# Tuning an antibody Fv against an Ada metal-binding domain protein

The target is an Ada metal-binding domain-containing protein from Bacillales.

Target sequence: MTSNSKGESKTLKNRQWKAIYNNDRTYDGEFYYALSTTKTVCRPSCTSRTPNPKNVSIFSTVDEAIDQGFRPCNRCKPDQLEWI

Starting Fv, numbered sequentially along each chain: VH: QVQLQQPGAELVKPGASVKLSCKASGYTFTKYYYHWVKQRPGRGLEWIGRIYAKDGKTAYNEKFKSKATLTVDKPSSTAYMALSSLTSADSAVYYCARSHPNGYTLFDYWGQGTTLTVSS VL: QAVVTQESALTTSPGETVTLTCRSSTGAITGRNYANWVQEKPDHLFTGLIGGTSNRAPGVPARFSGSLIGDKAALTITGGQTEDEAIYFCALRFGPNYVFGGGTKLTVL

Predicted complex (target, then binder):
């Protein structure tokens, strides 16, 4: 996708779901998940209630999710990850 | 040493296209966004767009969607901006800048800029 | 079309505290605008100072801080120094786009 792409979400894979379900910090920064119900974007290690998989969309960067109108989660703060 | 290296100048004719380069060194190229910014004398700065080096996904300022195309070449750690159908309004200094893909975009390092002159 | 407005020029003295502001035509600036501050020194030398309202870039002196004050974004230089004489641009995010202000020329006398 090039200049006219709106940044599309990806479907949820088994490994991504396992990371979300287990709050797996090792996937933080690898992908982000967004919830249609709350209109929020989270990192995999987010300690919020485990979402219903039907409501989950996947993004490779938090910026893509923000561009699509999802708010960064106030609990896991996916837009404030420190980088090494 | 983090560096973003751009050619100092490009001279092109109206109606042509040009591909401006931004070569990164001193860090992992694929971890960053690369932004392009236009500066004309006395006109301040205009954000053109960004590209994520890891997956090539872009976002553009609507004003530049039909003018600019952003790409990356991972093997050479180089970001590119192609400008099409050039006119004198495209004469400007063009900067690349990087940011982490962490939502709060911080343009921490900038290239020295390429002066593009569109002249017959 | 958002218009981002900054003071055209400000003057300060070494050791003084000065605050530069950034205003949006669309209304109050919030954290969702991810205010960015960039310094331009002579010969087009650009350096990022602040992103996401208050996050200082590595190596930027602690005297530079970013905040929201009322409905504006602000860059505060606490104990300004002569080398801080420069043009300062703010940029605000609107959706996927950033819009730059016109820049503030800071003179340190």
């Amino acid at each position: 996708m090039t200049s006219n792409s709106k940044g599309e979400s990806k479907t949820l894979k088994n490994r991504q779901w396992k990371a979300i379900y287990n709050n797996d910090r090792t996937y933080d920064g690898e992908f982000y998940y967004a919830l249609s119900t709350t209109k929020t974007v989270c990192r995999p290690s987010c300690t919020s209630r485990t979402p219903n998989p039907k409501n989950v969309s996947i993004f490779s960067t938090v910026d893509e999710a923000i561009d699509q109108g999802f708010r960064p989660c106030n609990r896991c703060k996916p837009d404030q990850l420190e980088w090494i | 040493q983090v560096q973003l290296q751009q050619p100092g100048a490009e001279l092109v004719k109206p109606g042509a296209s040009v591909k401006l380069s931004c070569k990164a060194s001193g860090y992992t190229f694929t971890k960053y966004y690369y932004h392009w910014v236009k500066q004309r004398p006395g006109r301040g700065l205009e954000w053109i767009g960004r590209i994520y080096a890891k997956d090539g996904k872009t976002a553009y300022n609507e004003k530049f969607k039909s003018k600019a195309t952003l790409t990356v070449d991972k093997p050479s750690s180089t970001a590119y901006m192609a400008l099409s159908s050039l006119t004198s309004a495209d004469s400007a200094v063009y900067y690349c800048a990087r940011s982490h893909p962490n939502g709060y975009t911080l343009f921490d390092y900038w290239g020295q800029g390429t002066t593009l002159t569109v002249s017959s | 079309q958002a218009v981002v407005t900054q003071e055209s020029a400000l003057t300060t003295s070494p050791g003084e505290t000065v605050t530069l502001t950034c205003r949006s035509s669309t209304g109050a600036i919030t954290g969702r605008n991810y205010a960015n501050w960039v310094q331009e020194k002579p010969d087009h030398l650009f350096t990022g100072l602040i992103g996401g309202t208050s996050n200082r870039a590595p190596g930027v002196p602690a005297r530079f801080s970013g905040s929201l004050i009322g409905d504006k974004a602000a860059l505060t230089i606490t104990g300004g120094q002569t080398e801080d004489e420069a043009i300062y641009f703010c940029a605000l995010r609107f959706g996927p786009n950033y819009v730059f202000g016109g820049g503030t020329k800071l003179t340190v006398l």

All structures and effects on binding here are computed, not measured.

## The CDR3 loops and their neighbors

Step 1 makes heavy N to V at position 102, plus light R to K at 93, G to N at 95 and P to R at 96. The predicted interaction suffers. Light R93 forms salt bridges with target D63 and D67, while lysine reaches only D67, perhaps because it lacks arginine's broad charged head. Heavy V102 adds contact with target I84, but the pose shifts and heavy H100 leaves target W83. The starting design remains the incumbent, the best so far and the base for the next step.

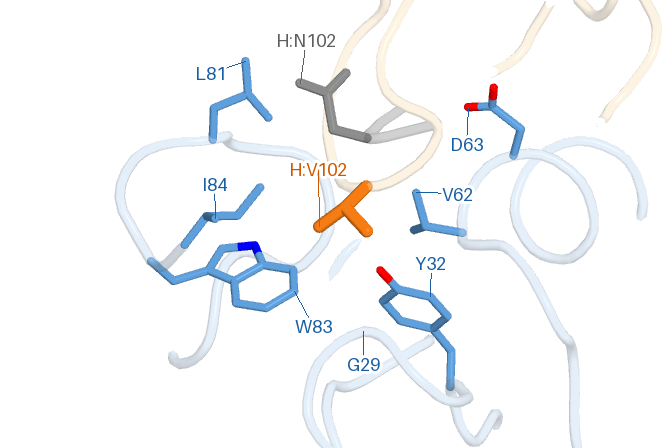
Heavy N to V at 102 near target W83 and I84, with the old side chain gray, the new one orange and target residues blue. The close-ups each come from a single predicted structure, whose polar contacts are dashed; the text follows the consensus of the predictions, so the two can differ.

Step 2 combines heavy Y to I at position 33, R to L at 50 and G to D at 103 with light Y to F at 34. The complex is predicted to be far weaker, with no reliable pose. These replacements remove the groups bonding to target T61, D67 and D79, and probably put an acid beside target D63.

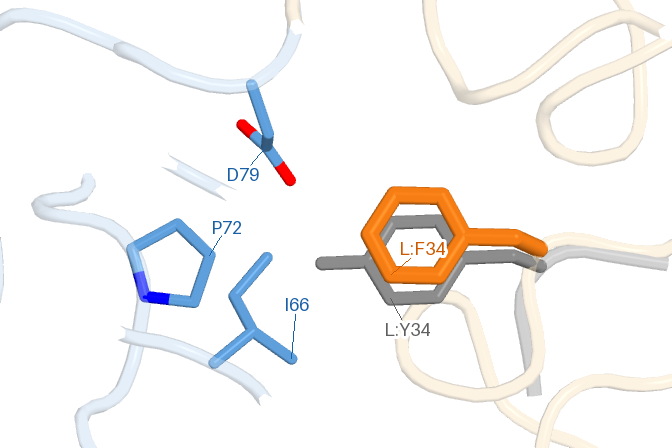
Light Y to F at 34, overlaid on the earlier pose, near target I66, P72 and D79.

Step 3 tries heavy G to S at position 103 and Y to K at 104. Predicted binding falls sharply. The original pair gives target D63 a backbone hydrogen bond and rests against target Q80. The variant cannot be placed confidently, so the cause is unclear.

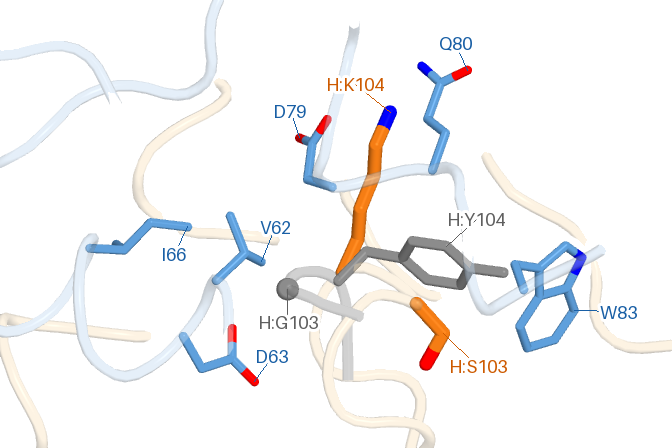
Heavy G to S at 103 and Y to K at 104 near target D63 and Q80.

Step 4 makes heavy D to N at position 55 and T to G at 105, plus light R to M at 32 and N to V at 97. Honestly, this mutant looks like a setback in the model. Like-charge pairings with target E64 and R71 disappear, but so does heavy D55's hydrogen bond to target S60. Light M32 meets target P72 in a shifted pose.

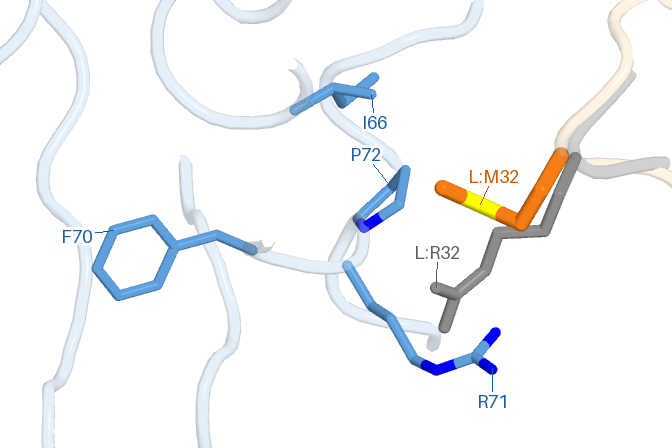
Light R to M at 32 near target R71 and P72.

Step 5 pairs heavy Y to I at position 104 with light Y to L at 34. The computed interaction suffers badly, and no dependable pose emerges. The two rings cover target Q80 and D79, and smaller aliphatic side chains cannot reproduce light Y34's hydrogen bond to the latter.

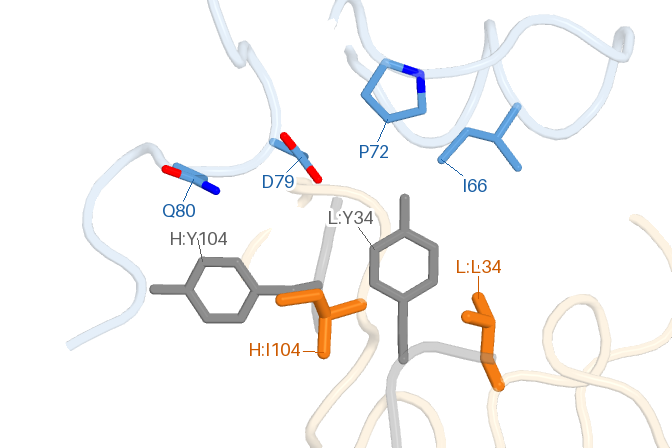
Heavy Y to I at 104 and light Y to L at 34 near target D79 and Q80.

Step 6 introduces heavy R to Y at position 50, G to R at 103 and Y to F at 104, plus light R to I at 93. The modelled complex is much weaker, its geometry uncertain. Losing both arginines that pair with target D67 is a plausible cause.

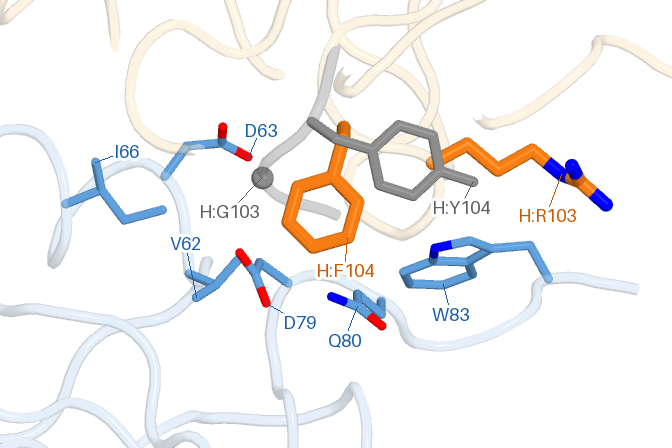
Heavy G to R at 103 and Y to F at 104, overlaid on the earlier pose, near target D63 and Q80.

Step 7 makes heavy K to H at position 57, G to N at 103 and Y to S at 104, plus light R to D at 32. Predicted binding stays about level, and the incumbent stands. Heavy H57 trades a salt bridge with target E64 for a hydrogen bond, and light D32 leaves target R71. As the pose shifts, heavy S104 takes over bonding to target D63, possibly compensating for the lost glycine.

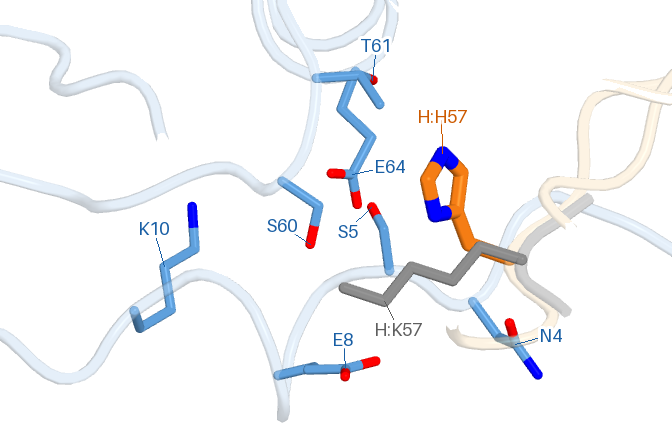
Heavy K to H at 57 near target K10 and E64.

Step 8 tries heavy H to V at position 100 and Y to L at 104. This mutant looks like a predicted improvement and becomes the incumbent. Valine keeps the contact with target W83, while leucine lies against target D79 instead of Q80. Heavy P101 and N102 gain backbone hydrogen bonds to target V62 and D63, although light Y34 loses its bond to target D79. The smaller pair may let the loop seat better, but neither replacement is tested alone.

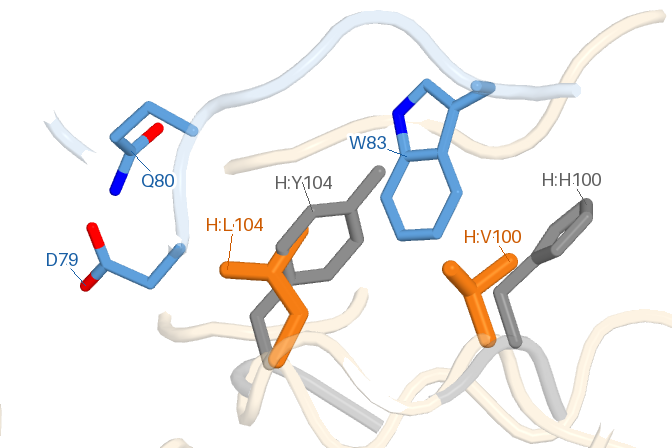
Heavy H to V at 100 and Y to L at 104 near target D79, Q80 and W83.

## Heavy CDR2 and the surrounding loops

Step 9 makes heavy Y to G at position 33 and Y to F at 52. The predicted interaction is essentially unaffected, and neither is kept. Glycine gives up target T61 and D63, but heavy F52 spreads across target T61, D63 and E64, perhaps filling the gap. The pose moves, and heavy R50 switches from target D67 to D63.

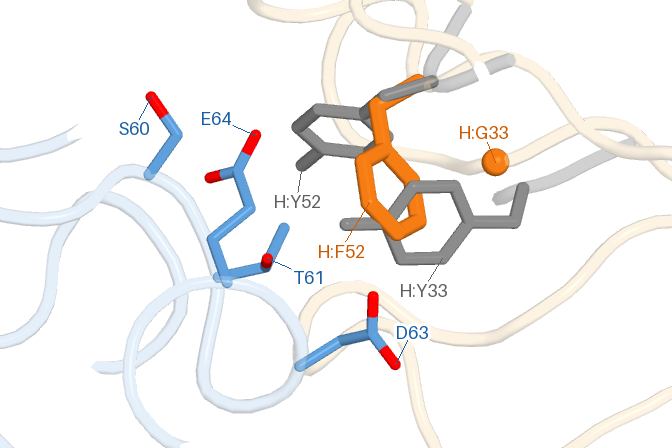
Heavy Y to G at 33 and Y to F at 52 near target T61, D63 and E64.

Step 10 combines heavy K to R at position 54, K to M at 57 and G to N at 103 with light Y to F at 98. The computed complex is far weaker and has no trustworthy pose. The lysines pair with target E30 and E64, and methionine cannot keep the second bridge. Heavy N103 also lacks the neighboring serine it has in step 7.

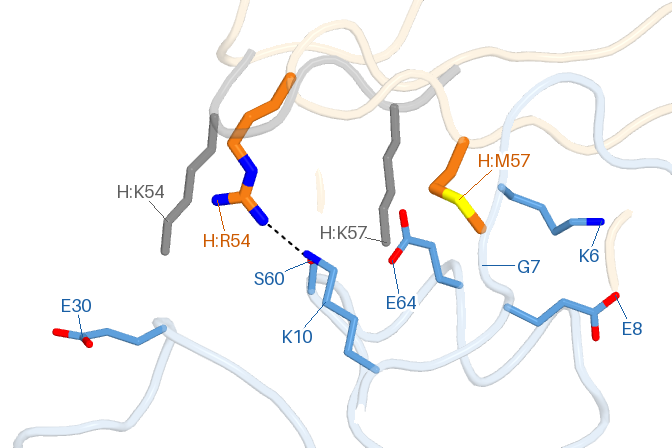
Heavy K to R at 54 and K to M at 57 near target E30 and E64.

## Around target residues 79 to 84 and the interface rim

Step 11 makes heavy G to Y at position 56 and L to R at 104, plus light R to L at 56 and Y to F at 98. Expected binding falls steeply. Heavy R104 leaves target D79 to bond with target L81 and E82, while heavy P101 loses its backbone bond to target V62. The new salt bridge may come at the cost of loop seating.

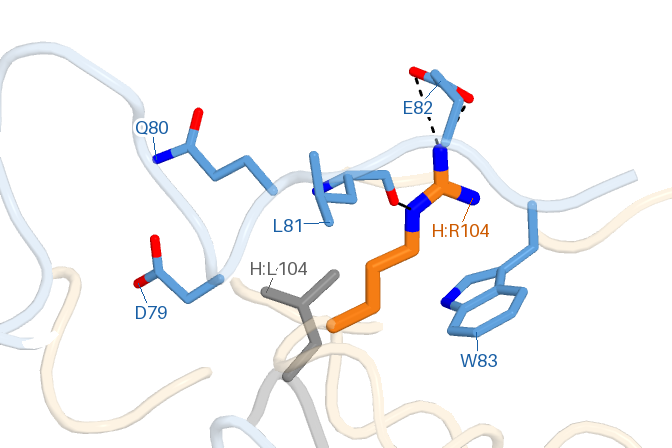
Heavy L to R at 104 near target D79, L81 and E82.

Step 12 tries light P to E at position 58 and Y to W at 98. In the model, this looks like a big step backward. Light E58 loses proline's contact with target W83, and light W98 finds no steady partner. Heavy CDR3 also loses its bond to target V62 and its packing on target D79, although light Y34 re-engages the latter.

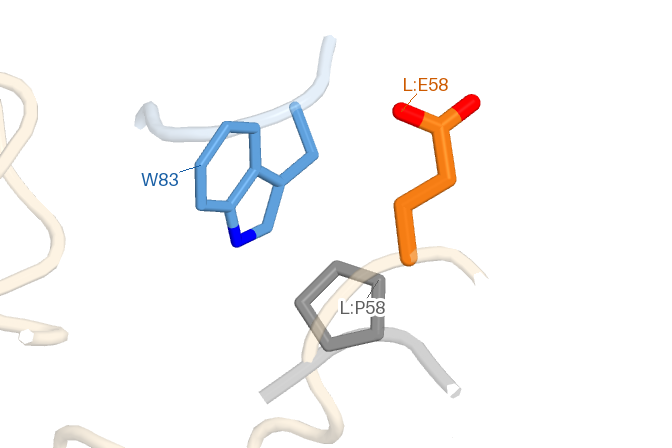
Light P to E at 58 near target W83.

Step 13 pairs heavy T to V at position 58 with heavy L to R at 104. The predicted interaction suffers. Heavy 58 makes no lasting contact either way, and arginine again exchanges target D79 for contacts farther along, including E82. This suggests leucine suits the spot better.

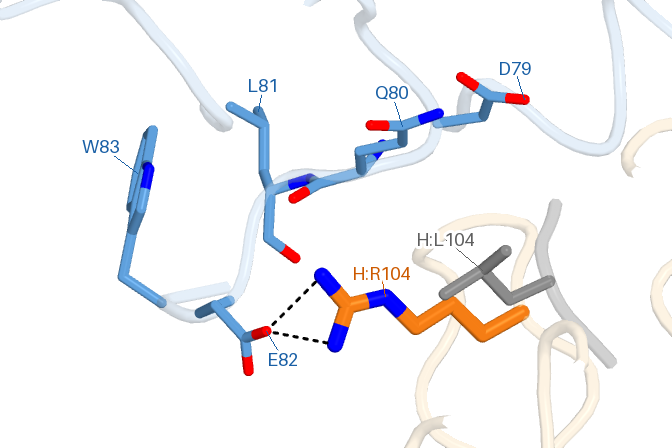
Heavy L to R at 104 near target Q80, L81 and E82.

Step 14 makes heavy Y to F at position 32, Y to P at 52, T to V at 58 and R to Y at 98. The complex is expected to be much weaker, with no convincing pose. Only heavy Y52 has a steady partner beforehand, target T61, so losing that ring or distorting the loops could be responsible.

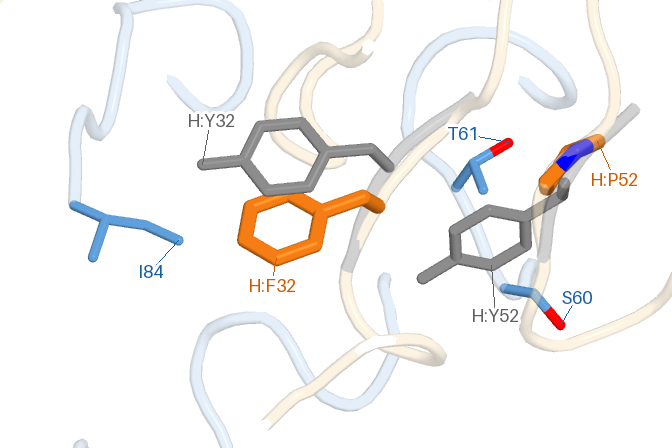
Heavy Y to P at 52 and Y to F at 32 with target S60, T61 and I84.

Step 15 tries heavy N to F at position 102 and L to Y at 104. Computed binding falls a long way. The rings reach target W83, I84, Q80 and L81, but heavy 102 loses its backbone bond to target D63, and heavy V100 and P101 lose packing. The added bulk may unseat the loop.

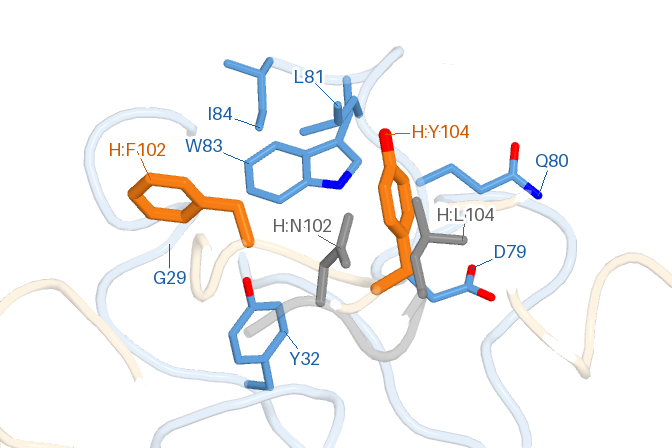
Heavy N to F at 102 and L to Y at 104 near target Q80, L81, W83 and I84.

Step 16 combines heavy T to S at position 105 with light G to T at 31, N to Y at 55 and P to S at 96. This looks like a predicted gain, and all four enter the incumbent. Light N55 only grazes target Q80, whereas tyrosine lies against target L81, joined by heavy V100 as it leaves target W83. Light S96 settles against target D67, and heavy N102 bonds to the backbone of target D79. Covering the hydrophobic leucine plausibly helps, though the two noncontacting replacements could matter too.

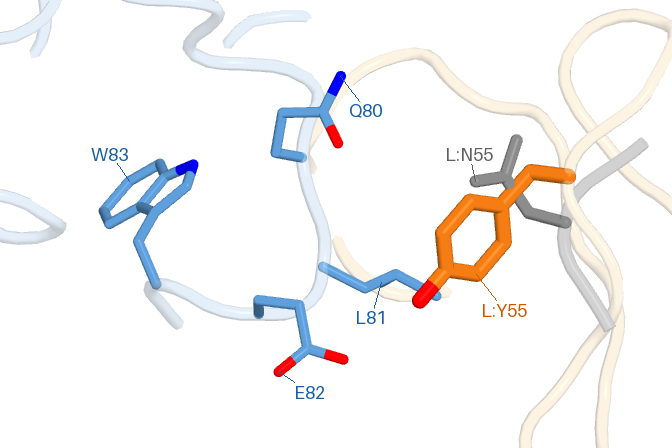
Light N to Y at 55 near target Q80 and L81.

## Heavy position 52, light CDR1 and the CDR3 loops

Step 17 makes heavy Y to R at position 52 and L to F at 104, plus light Y to Q at 34 and G to F at 95. The modelled interaction suffers greatly. Packing against target S60, T61, D79 and I66 is at stake, but without a credible pose the blame cannot be assigned.

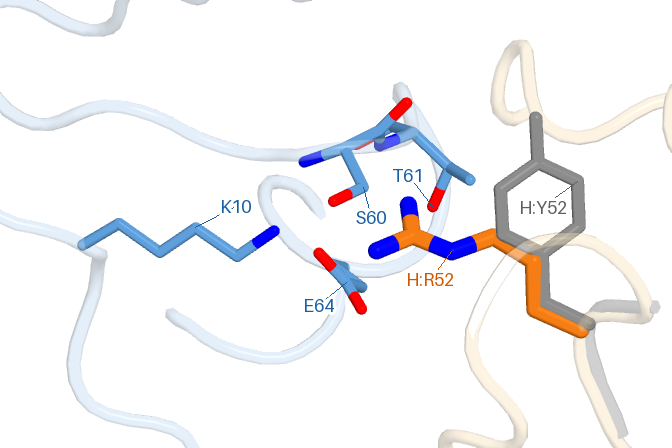
Heavy Y to R at 52, overlaid on the earlier pose, near target S60 and T61.

Step 18 introduces heavy Y to F at position 52 and N to F at 102, plus light R to M at 32 and S to V at 96. The predicted complex is far weaker, so the incumbent stays. Heavy F102 touches target Y32, D79, L81, W83 and I84, yet loses asparagine's hydrogen bond to the D79 backbone. Heavy F52 also loses target S60. A specific polar fit may matter more here than broad packing.

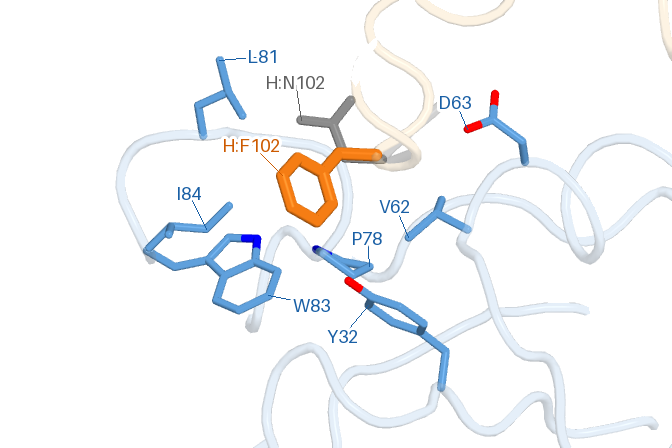
Heavy N to F at 102 near target Y32, L81, W83 and I84.

## The whole interface

The best design comes from step 16 and includes the replacements of step 8. It is predicted to bind far better than the start, with moderate confidence in the interface.

Final Fv: VH: QVQLQQPGAELVKPGASVKLSCKASGYTFTKYYYHWVKQRPGRGLEWIGRIYAKDGKTAYNEKFKSKATLTVDKPSSTAYMALSSLTSADSAVYYCARSVPNGLSLFDYWGQGTTLTVSS VL: QAVVTQESALTTSPGETVTLTCRSSTGAITTRNYANWVQEKPDHLFTGLIGGTSYRAPGVPARFSGSLIGDKAALTITGGQTEDEAIYFCALRFGSNYVFGGGTKLTVL

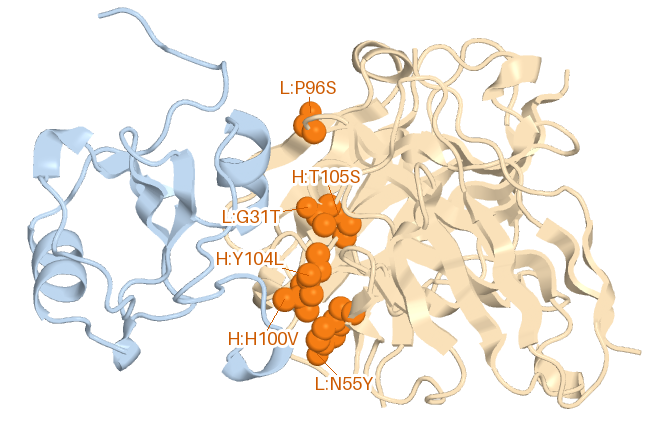
The final complex, with the target pale blue, the binder pale orange and side chains that differ from the start as orange spheres.

The predictions favor arginines at heavy 50 and light 93 facing the target's D63 and D67 patch. They also favor aromatic cover of target T61 from heavy 33 or 52, flanked by heavy K54 and D55 bonding to target E30 and S60. Heavy CDR3 does best as V100, P101, N102, G103 and L104, hydrogen bonding to target V62, D63 and D79. Light Y55 and heavy V100 cover target L81, while light Y34 covers target I66.

They disfavor removing those arginines or light Y34, and placing hydrophobic residues at heavy 102 or positive ones at heavy 104. Every step changes several residues, so each preference remains an inference.